User: Which surface of the target, an HTH asnC-type domain-containing protein from Actinomycetota, does this 85-residue minibinder cover?

Target: MAAALDEKDCAILAELQERGDMPNVELARRVELSPAATLRRVQRLRADGVIEAVRAVVSPEEAGLSLEAFVLVSLDEHTTRGDVAFQRALAAMPNVVRADNVTGQEDALIHVVAADAKELQRVLLALSRSGVQRFTTMLKLQTFKPPTPLPLRPSVRSSPARSRSRGA

Starting binder: SDSVSATTTNERDKDGNWTVEVTFKDDKGPVKQFREKFTLKEFKKEEDEEKKITVTVDGFRFEIFILIEAEDGNLVAFAKLIESQ

Predicted starting complex, target first:
């Protein structure tokens, strides 16, 4: 179900994308809502899956994972069964921090972190055993643009928006 | 050329043999390739084999890390720029 976001929802999401651990009272002040109204909106945004998670963002380099690579993968088998098997294999590889099925000539784009060359070799070996026909490894040289908050826009509201939940 | 980068492709052919191709690129495009092929007919390994090969491209030095797994005959590789004079 697609979520309908109003201006206050977008303001809340903008603040929380900058500081996910912001106390609700401070968030309420910044978005000019009562703490109760803010809390209800945050709870709804979580329940609807708009806020997927709240997590720390860790620097791989500062954490000793100084090798980063992006790996393009073509699978031996282009079926639902093959996709599921590959997905299960990836779940057993903690150094694979993101993997997406993509369009184009390849099947997946894999993001790998490692502490050194030997660890990277082991990850590539695990990939080679996972139903992979071909993979292309590109070491990351630098970040041109770090991940930034999503550019959110309020949904167009139909005629008068009334709270259905106002019992008071 | 002011910079050189490397990309490594590992691919299994129709006979089940892995090949490795390293492509070096400068500002004008690809300038050099390195390739190693492992064949199943010659597979007789008692232990994994690790190789490091140094290649110089336009004054930039790279190490190519190659692992040949003895048990299943897998071949994996990647290339990394090292600082050189």
């Amino acid at each position: 179900m697609a979520a309908a976001l109003d201006e206050k929802d977008c303001a809340i999401l903008a603040e929380l994308q900058e500081r996910g651990d912001m106390p609700n009272v401070e968030l309420a002040r910044r978005v000019e809502l009562s703490p109760a109204a803010t809390l209800r909106r945050v709870q709804r945004l979580r329940a609807d899956g708009v806020i997927e998670a709240v997590r720390a963002v860790v620097s791989p380099e500062e954490a000793g994972l100084s090798l980063e690579a992006f790996v393009l993968v073509s699978l031996d088998e282009h079926t639902t069964r093959g996709d599921v098997a590959f997905q299960r294999a990836l779940a057993a590889m903690p150094n694979v921090v993101r993997a997406d099925n993509v369009t184009g000539q390849e099947d997946a784009l894999i993001h790998v972190v490692a502490a050194d060359a030997k660890e990277l070799q082991r990850v590539l070996l695990a990939l080679s055993r996972s139903g992979v026909q071909r993979f292309t490894t590109m070491l990351k040289l630098q970040t041109f643009k770090p991940p930034t908050p999503l550019p959110l826009r309020p949904s167009v509201r139909s005629s008068p928006a009334r709270s259905r939940s106002r019992g008071a | 050329s002011d910079s050189v980068s490397a990309t490594t492709t590992n691919e299994r052919d129709k006979d089940g043999n892995w090949t490795v191709e390293v492509t070096f690129k400068d500002d004008k495009g690809p300038v050099k390739q390195f390739r190693e092929k492992f064949t199943l007919k010659e597979f007789k390994k008692e232990e994994d084999e690790e190789k490091k090969i140094t290649v110089t491209v336009d004054g930039f030095r790279f190490e190519i890390f190659i692992l040949i797994e003895a048990e299943d005959g897998n071949l994996v590789a990647f290339a990394k720029l090292i600082e050189s004079q």

Advisor: It covers a helix and the strand beside it. The binder's first strand pairs with the backbone of target Gln133, Phe135 and Thr137, while its fifth and sixth strands lie against the target helix from Ala117 to Arg129. Every structure and outcome here is computed, and none has been tested experimentally.

User: State whether p.Lys80Leu in the binder is predicted to be favourable or unfavourable for binding.

Advisor: Strongly favourable. On the sixth strand, Lys80 rests against target Leu67 and Leu139. Leucine keeps both contacts and adds target Ala117. This nonpolar patch probably suits a hydrocarbon side chain better than one ending in a charge. A few contacts elsewhere lapse, but the variant becomes the incumbent, the best design so far and the base for further substitutions.

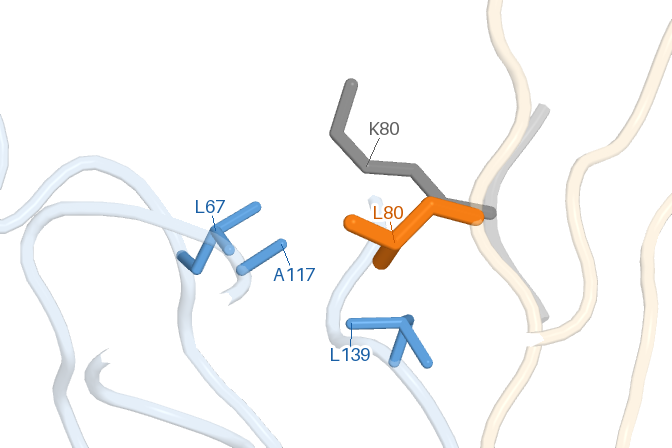
Close-up of p.Lys80Leu, with the old side chain gray, the new one orange, and target Leu67, Ala117 and Leu139 blue. Throughout, dashed lines are the polar contacts of just the one model drawn; the text counts only contacts that most of the models share.

User: Does p.Glu50Asn/p.Phe78Trp/p.Leu80Lys improve predicted binding?

Advisor: No, it makes it far worse. Binder position 50, on the fourth strand, trades a salt bridge with target Lys118 for a hydrogen bond to Gln121. On the sixth strand, Trp78 reaches target Leu139 but leaves Gln121, and Lys80 loses target Leu67 and Ala117. Undoing the helpful leucine probably contributes, though this trial cannot apportion the loss.

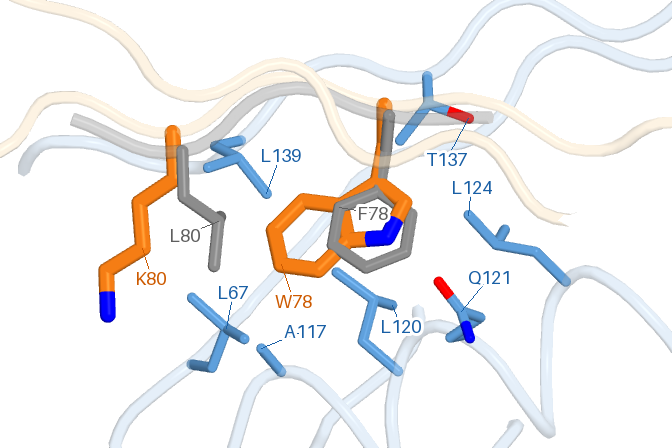
Close-up of p.Phe78Trp/p.Leu80Lys with target Leu67, Ala117, Leu120, Gln121, Leu124 and Leu139.

User: Is binding lost with p.Glu11Lys/p.Trp18Thr/p.Val76Ser?

Advisor: Yes, predicted binding declines sharply. The first strand's Glu11 forms a salt bridge with target Arg134, whereas lysine brings two positive charges together. On the second strand, Thr18 lacks the tryptophan's contact with target Phe135. On the sixth, polar Ser76 only grazes the helix where valine meets target Leu124 and Leu125. Both repulsion and lost nonpolar contact are plausible causes.

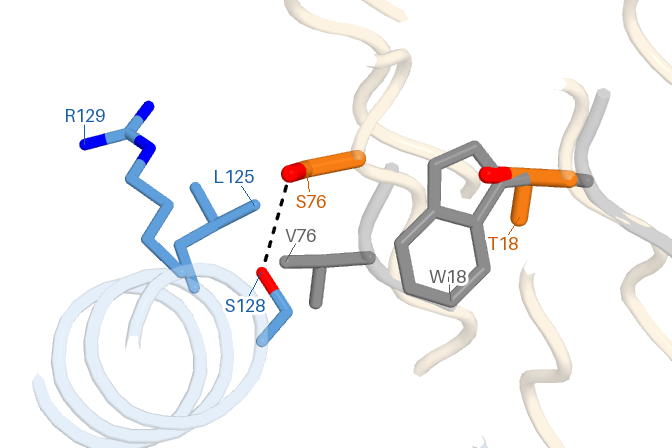
Close-up of p.Trp18Thr/p.Val76Ser with target Leu125, Ser128 and Arg129, the old binder laid onto the new pose.

User: Is p.Ile66Ser/p.Leu75Asn/p.Phe78Met favourable or unfavourable?

Advisor: Very unfavourable, the prediction says. Binder Met78 keeps target Ala117, Leu120 and Gln121 but loses Leu124. Binder positions 66 and 75 have little target contact before or after. Making these two strand residues polar may unsettle the binder's own sheet, but no substitution is isolated here.

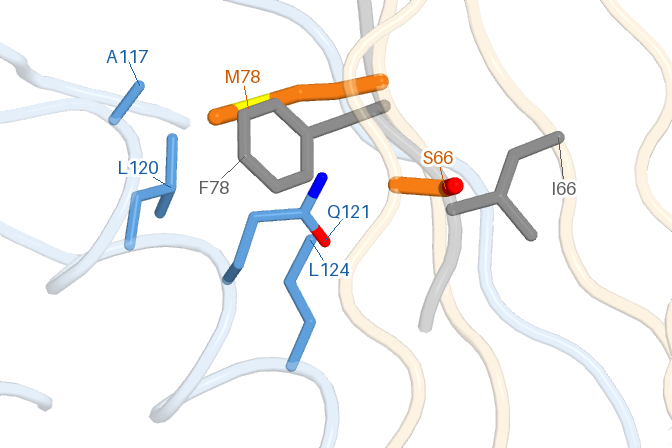
Close-up of p.Ile66Ser/p.Phe78Met with target Ala117, Leu120, Gln121 and Leu124.

User: Does p.Arg12Ile/p.Leu67Ile/p.Glu69Ile improve binding?

Advisor: No, it is predicted to be much worse. In the incumbent, binder Arg12 forms a salt bridge with target Asp76 and a hydrogen bond to the Val132 backbone. On the binder's fifth strand, Leu67 meets target Gln121 and Leu125, and Glu69 pairs with target Arg129. Isoleucine can supply neither salt bridge, but the variant cannot be placed reliably, so its contacts are unknown.

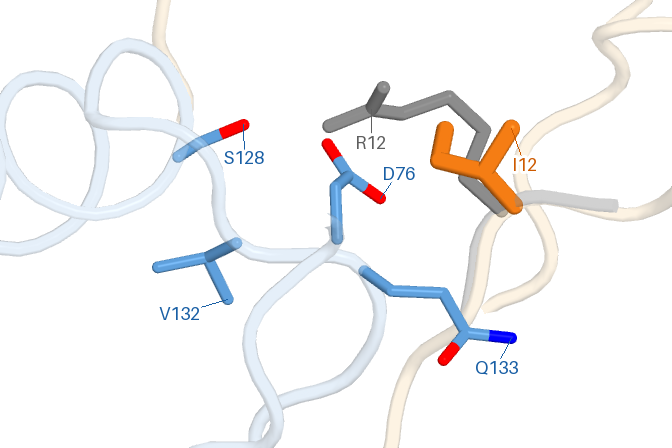
Close-up of p.Arg12Ile with target Asp76, Ser128, Val132 and Gln133, the variant laid onto the incumbent's pose.

User: Is binding lost with p.Asn74Ala?

Advisor: Yes, modelled binding declines. Asn74, on the sixth strand, hydrogen-bonds to target Ser128 and leans on Arg129, while alanine only brushes them. Binder Asp72 gains a salt bridge to that arginine and the Leu75 backbone bonds to that serine, but these apparently do not make up for the missing amide.

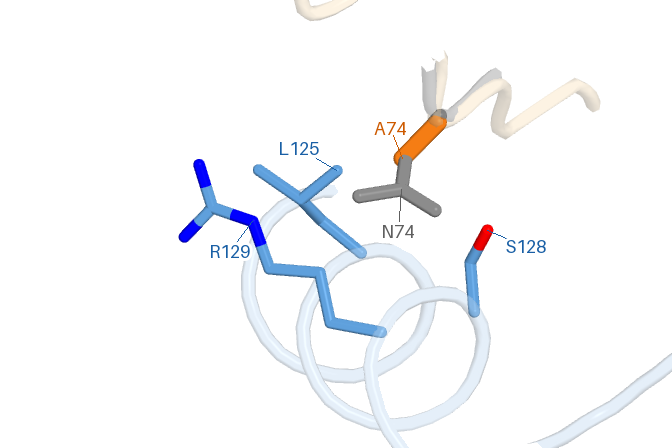
Close-up of p.Asn74Ala with target Leu125, Ser128 and Arg129.

User: State whether p.Glu69Gln/p.Leu75Phe/p.Phe78Glu is favourable or unfavourable.

Advisor: Strongly unfavourable in the prediction. Binder Phe78 sits against target Ala117, Leu120, Gln121 and Leu124, whereas glutamate makes only glancing contact. Binder Gln69 meets target Leu125 and replaces the salt bridge to Arg129 with a hydrogen bond, and position 75 stays peripheral. A charge in the largely nonpolar site at 78 is a likely cost, though it is not tested alone.

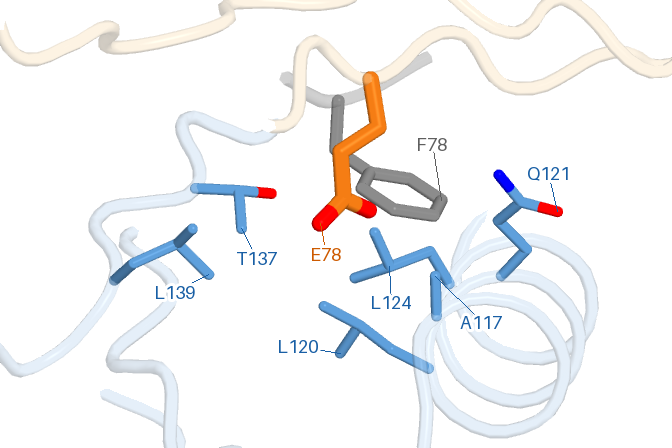
Close-up of p.Phe78Glu with target Ala117, Leu120, Gln121, Leu124, Thr137 and Leu139.

User: Does p.Glu11Asn/p.Phe65Ile/p.Ile66Phe improve binding?

Advisor: No, it makes computed binding worse. Binder Asn11 still lies against target Arg134 but has no charge for the salt bridge. On the fifth strand, Ile65 scarcely reaches target Ala117, which the larger phenylalanine contacts, and position 66 makes no lasting contact either way. Either weakened interaction could matter.

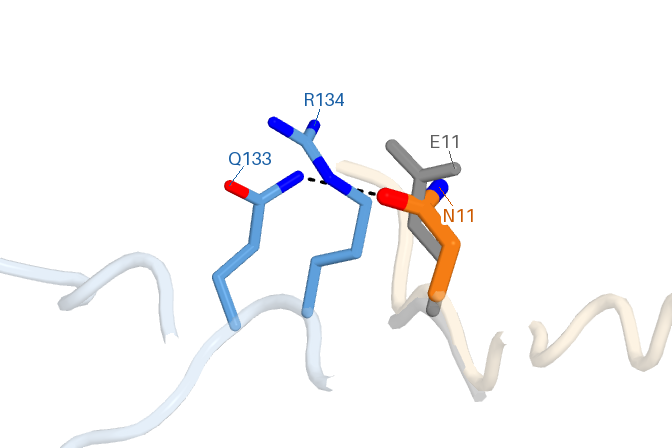
Close-up of p.Glu11Asn with target Gln133 and Arg134.

User: Is binding lost with p.Thr8Ser/p.Glu11Leu/p.Arg12Tyr?

Advisor: Yes, it is expected to decline steeply. All three sit on the binder's pairing strand, where Thr8 bonds backbone to backbone with target Thr137. The other two substitutions remove the charges that pair with target Arg134 and Asp76. That may loosen the strand, but there is no trustworthy arrangement of the complex to confirm it.

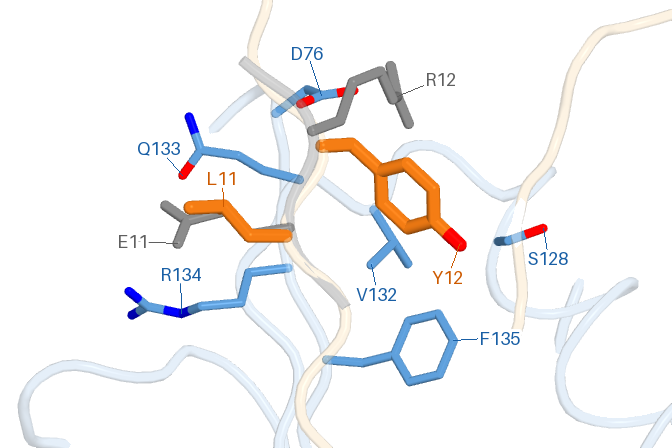
Close-up of p.Glu11Leu/p.Arg12Tyr with target Asp76, Val132, Gln133 and Arg134.

User: Is p.Ile82Met favourable or unfavourable?

Advisor: Neither; it looks neutral in the prediction. This binder loop position has no lasting target contact with either side chain, and the incumbent keeps isoleucine.

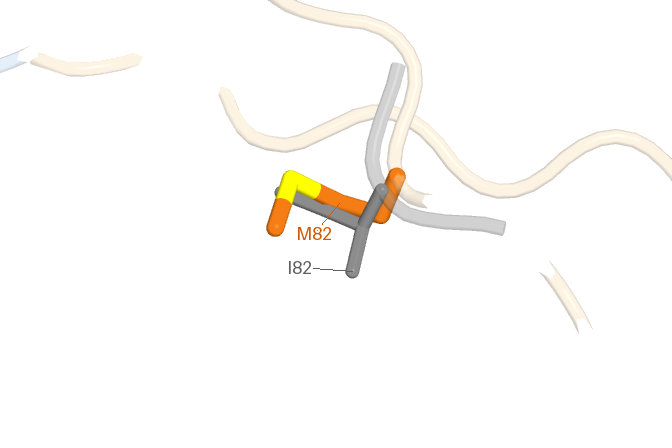
Close-up of p.Ile82Met, with no target residue near enough to draw.

User: Does p.Asn10Gly/p.Ile66Met/p.Leu75Phe improve binding?

Advisor: No, predicted binding is far worse. Binder Asn10 rests on target Phe135 and pairs with its backbone, while positions 66 and 75 hardly engage the target. Glycine removes the side chain and could make the pairing strand too flexible. That remains a guess, since the variant's placement is uncertain and the substitutions come together.

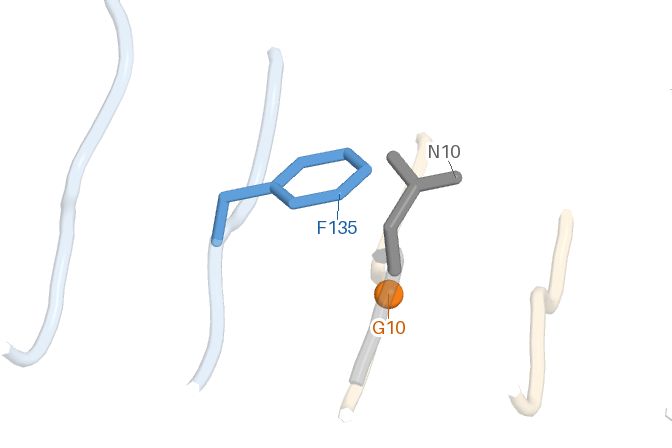
Close-up of p.Asn10Gly with target Phe135.

User: Is binding lost with p.Asn10Gln/p.Val76Ala/p.Phe78Met?

Advisor: No, the prediction shows a gain. Binder Gln10 keeps the backbone pairing and contact with target Phe135, Ala76 still meets target Leu124 and Leu125, and Met78 covers the same helix residues as phenylalanine. Elsewhere, binder Trp18 gains target Ser128 and Gln133, while Arg12 loses its salt bridge to target Asp76.

The contacts alone do not explain the gain, though a smaller residue at 76 and a flexible one at 78 may help the sheet settle against the helix. Met78 also appears in an earlier losing trial, so its companions evidently matter. All three substitutions join Leu80 in the new incumbent.

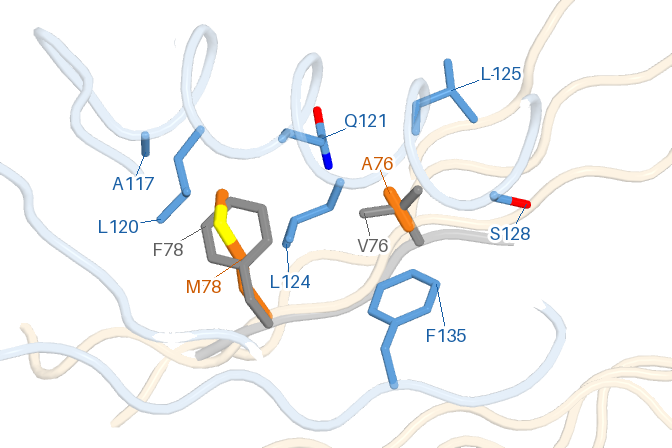
Close-up of p.Val76Ala/p.Phe78Met with target Ala117, Leu120, Gln121, Leu124 and Leu125.

User: State whether p.Pro30Asn/p.Met78Ile/p.Ile82Met is favourable or unfavourable.

Advisor: Unfavourable for modelled binding. Binder Ile78 keeps target Leu120 and Gln121 but loses Ala117 and Leu124. Loop positions 30 and 82 stay off the interface, and p.Ile82Met alone looks neutral in the earlier design. Suspicion therefore falls on isoleucine's shorter, branched shape, although losing the proline could also count.

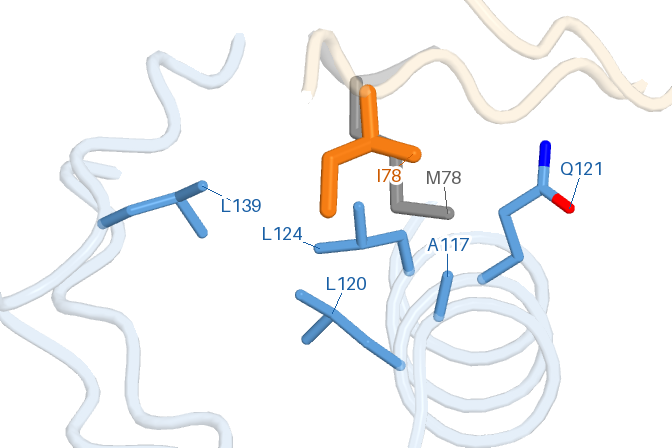
Close-up of p.Met78Ile with target Ala117, Leu120, Gln121, Leu124 and Leu139.

User: Does p.Glu50Asp improve binding?

Advisor: No, it is predicted to be roughly neutral. In this incumbent, Glu50 only skims target Gln121, so the shorter aspartate has little to lose by falling out of contact. Glutamate stays.

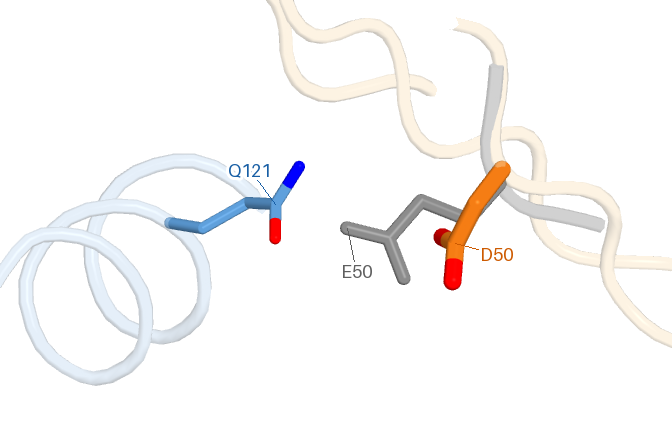
Close-up of p.Glu50Asp with target Gln121.

User: Is binding lost with p.Ala76Ile?

Advisor: Yes, computed binding falls greatly. Isoleucine retains alanine's contacts with target Leu124 and Leu125 and adds Gln121. Binder Trp18, however, leaves target Ser128 and Gln133, while Arg12 regains target Asp76. The added bulk may shift the sheet against the helix, giving more local contact but a poorer overall fit.

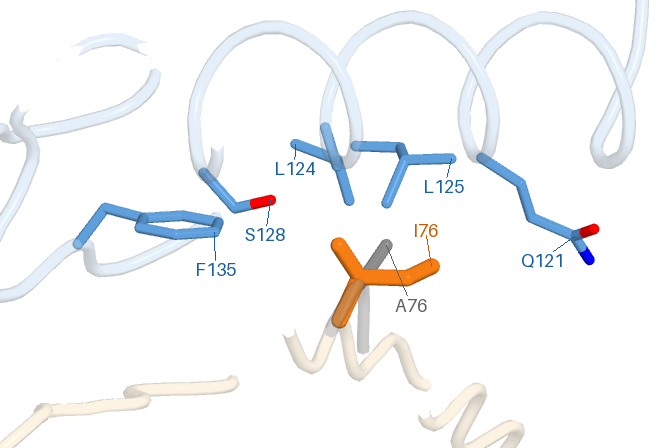
Close-up of p.Ala76Ile with target Gln121, Leu124, Leu125, Ser128 and Phe135.

User: Is p.Ala77Tyr favourable or unfavourable?

Advisor: Highly unfavourable, as predicted. The sixth strand's Ala77 just grazes target Leu124. Tyrosine presses against target Gln121, Leu124 and Leu125 and hydrogen-bonds to the backbone of Gln121 and Arg122. Meanwhile, binder Asn74 loses its hold on target Ser128, which suggests that making room for the ring disturbs the surrounding interface.

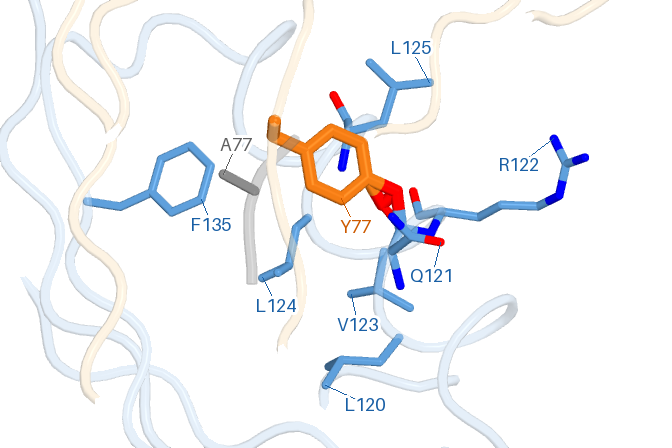
Close-up of p.Ala77Tyr with target Gln121, Arg122, Leu124 and Leu125.

User: Which design is best overall?

Advisor: The incumbent carrying p.Asn10Gln/p.Val76Ala/p.Phe78Met/p.Lys80Leu. It is predicted to bind far better than the starting design, and its interface is modelled with confidence.

Final binder: SDSVSATTTQERDKDGNWTVEVTFKDDKGPVKQFREKFTLKEFKKEEDEEKKITVTVDGFRFEIFILIEAEDGNLAAMALLIESQ

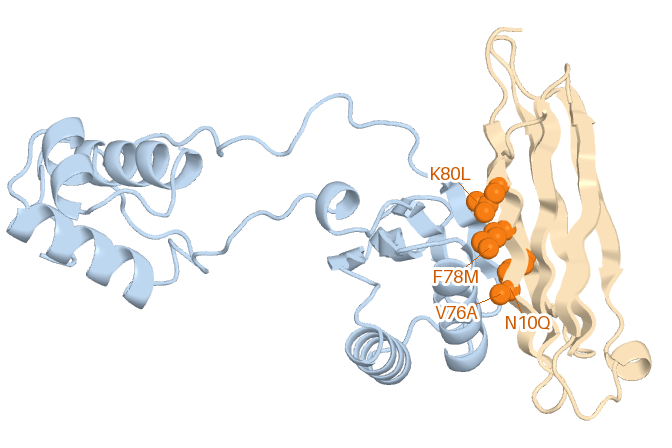
The whole final complex, with the target pale blue, the binder pale orange and side chains that differ from the start as orange spheres.

User: What does this target want from a binder?

Advisor: The predictions favour a paired strand beside a closely fitting nonpolar surface. Binder positions 8, 10 and 12 bond to the backbone of target Thr137, Phe135 and Gln133, with asparagine or glutamine at 10 and an acidic Glu11 facing target Arg134. The best design also keeps Arg12, Trp18, Leu67 and the Glu69 salt bridge to target Arg129, though support for all these side chains comes only from combined substitutions.

Along the helix, single substitutions give firmer guidance. They favour leucine over lysine at binder position 80, beside target Ala117 and Leu139, a hydrogen-bonding asparagine at 74 for target Ser128, and small residues at 76 and 77. At 78, a nonpolar side chain spanning target Ala117 to Leu124 appears to suit, as methionine does alongside Gln10 and Ala76.

The predictions argue against bulk at 76 or 77 and charge in the nonpolar patch under 78 and 80. More tentatively, they also argue against glycine at 10 and a positive charge facing target Arg134.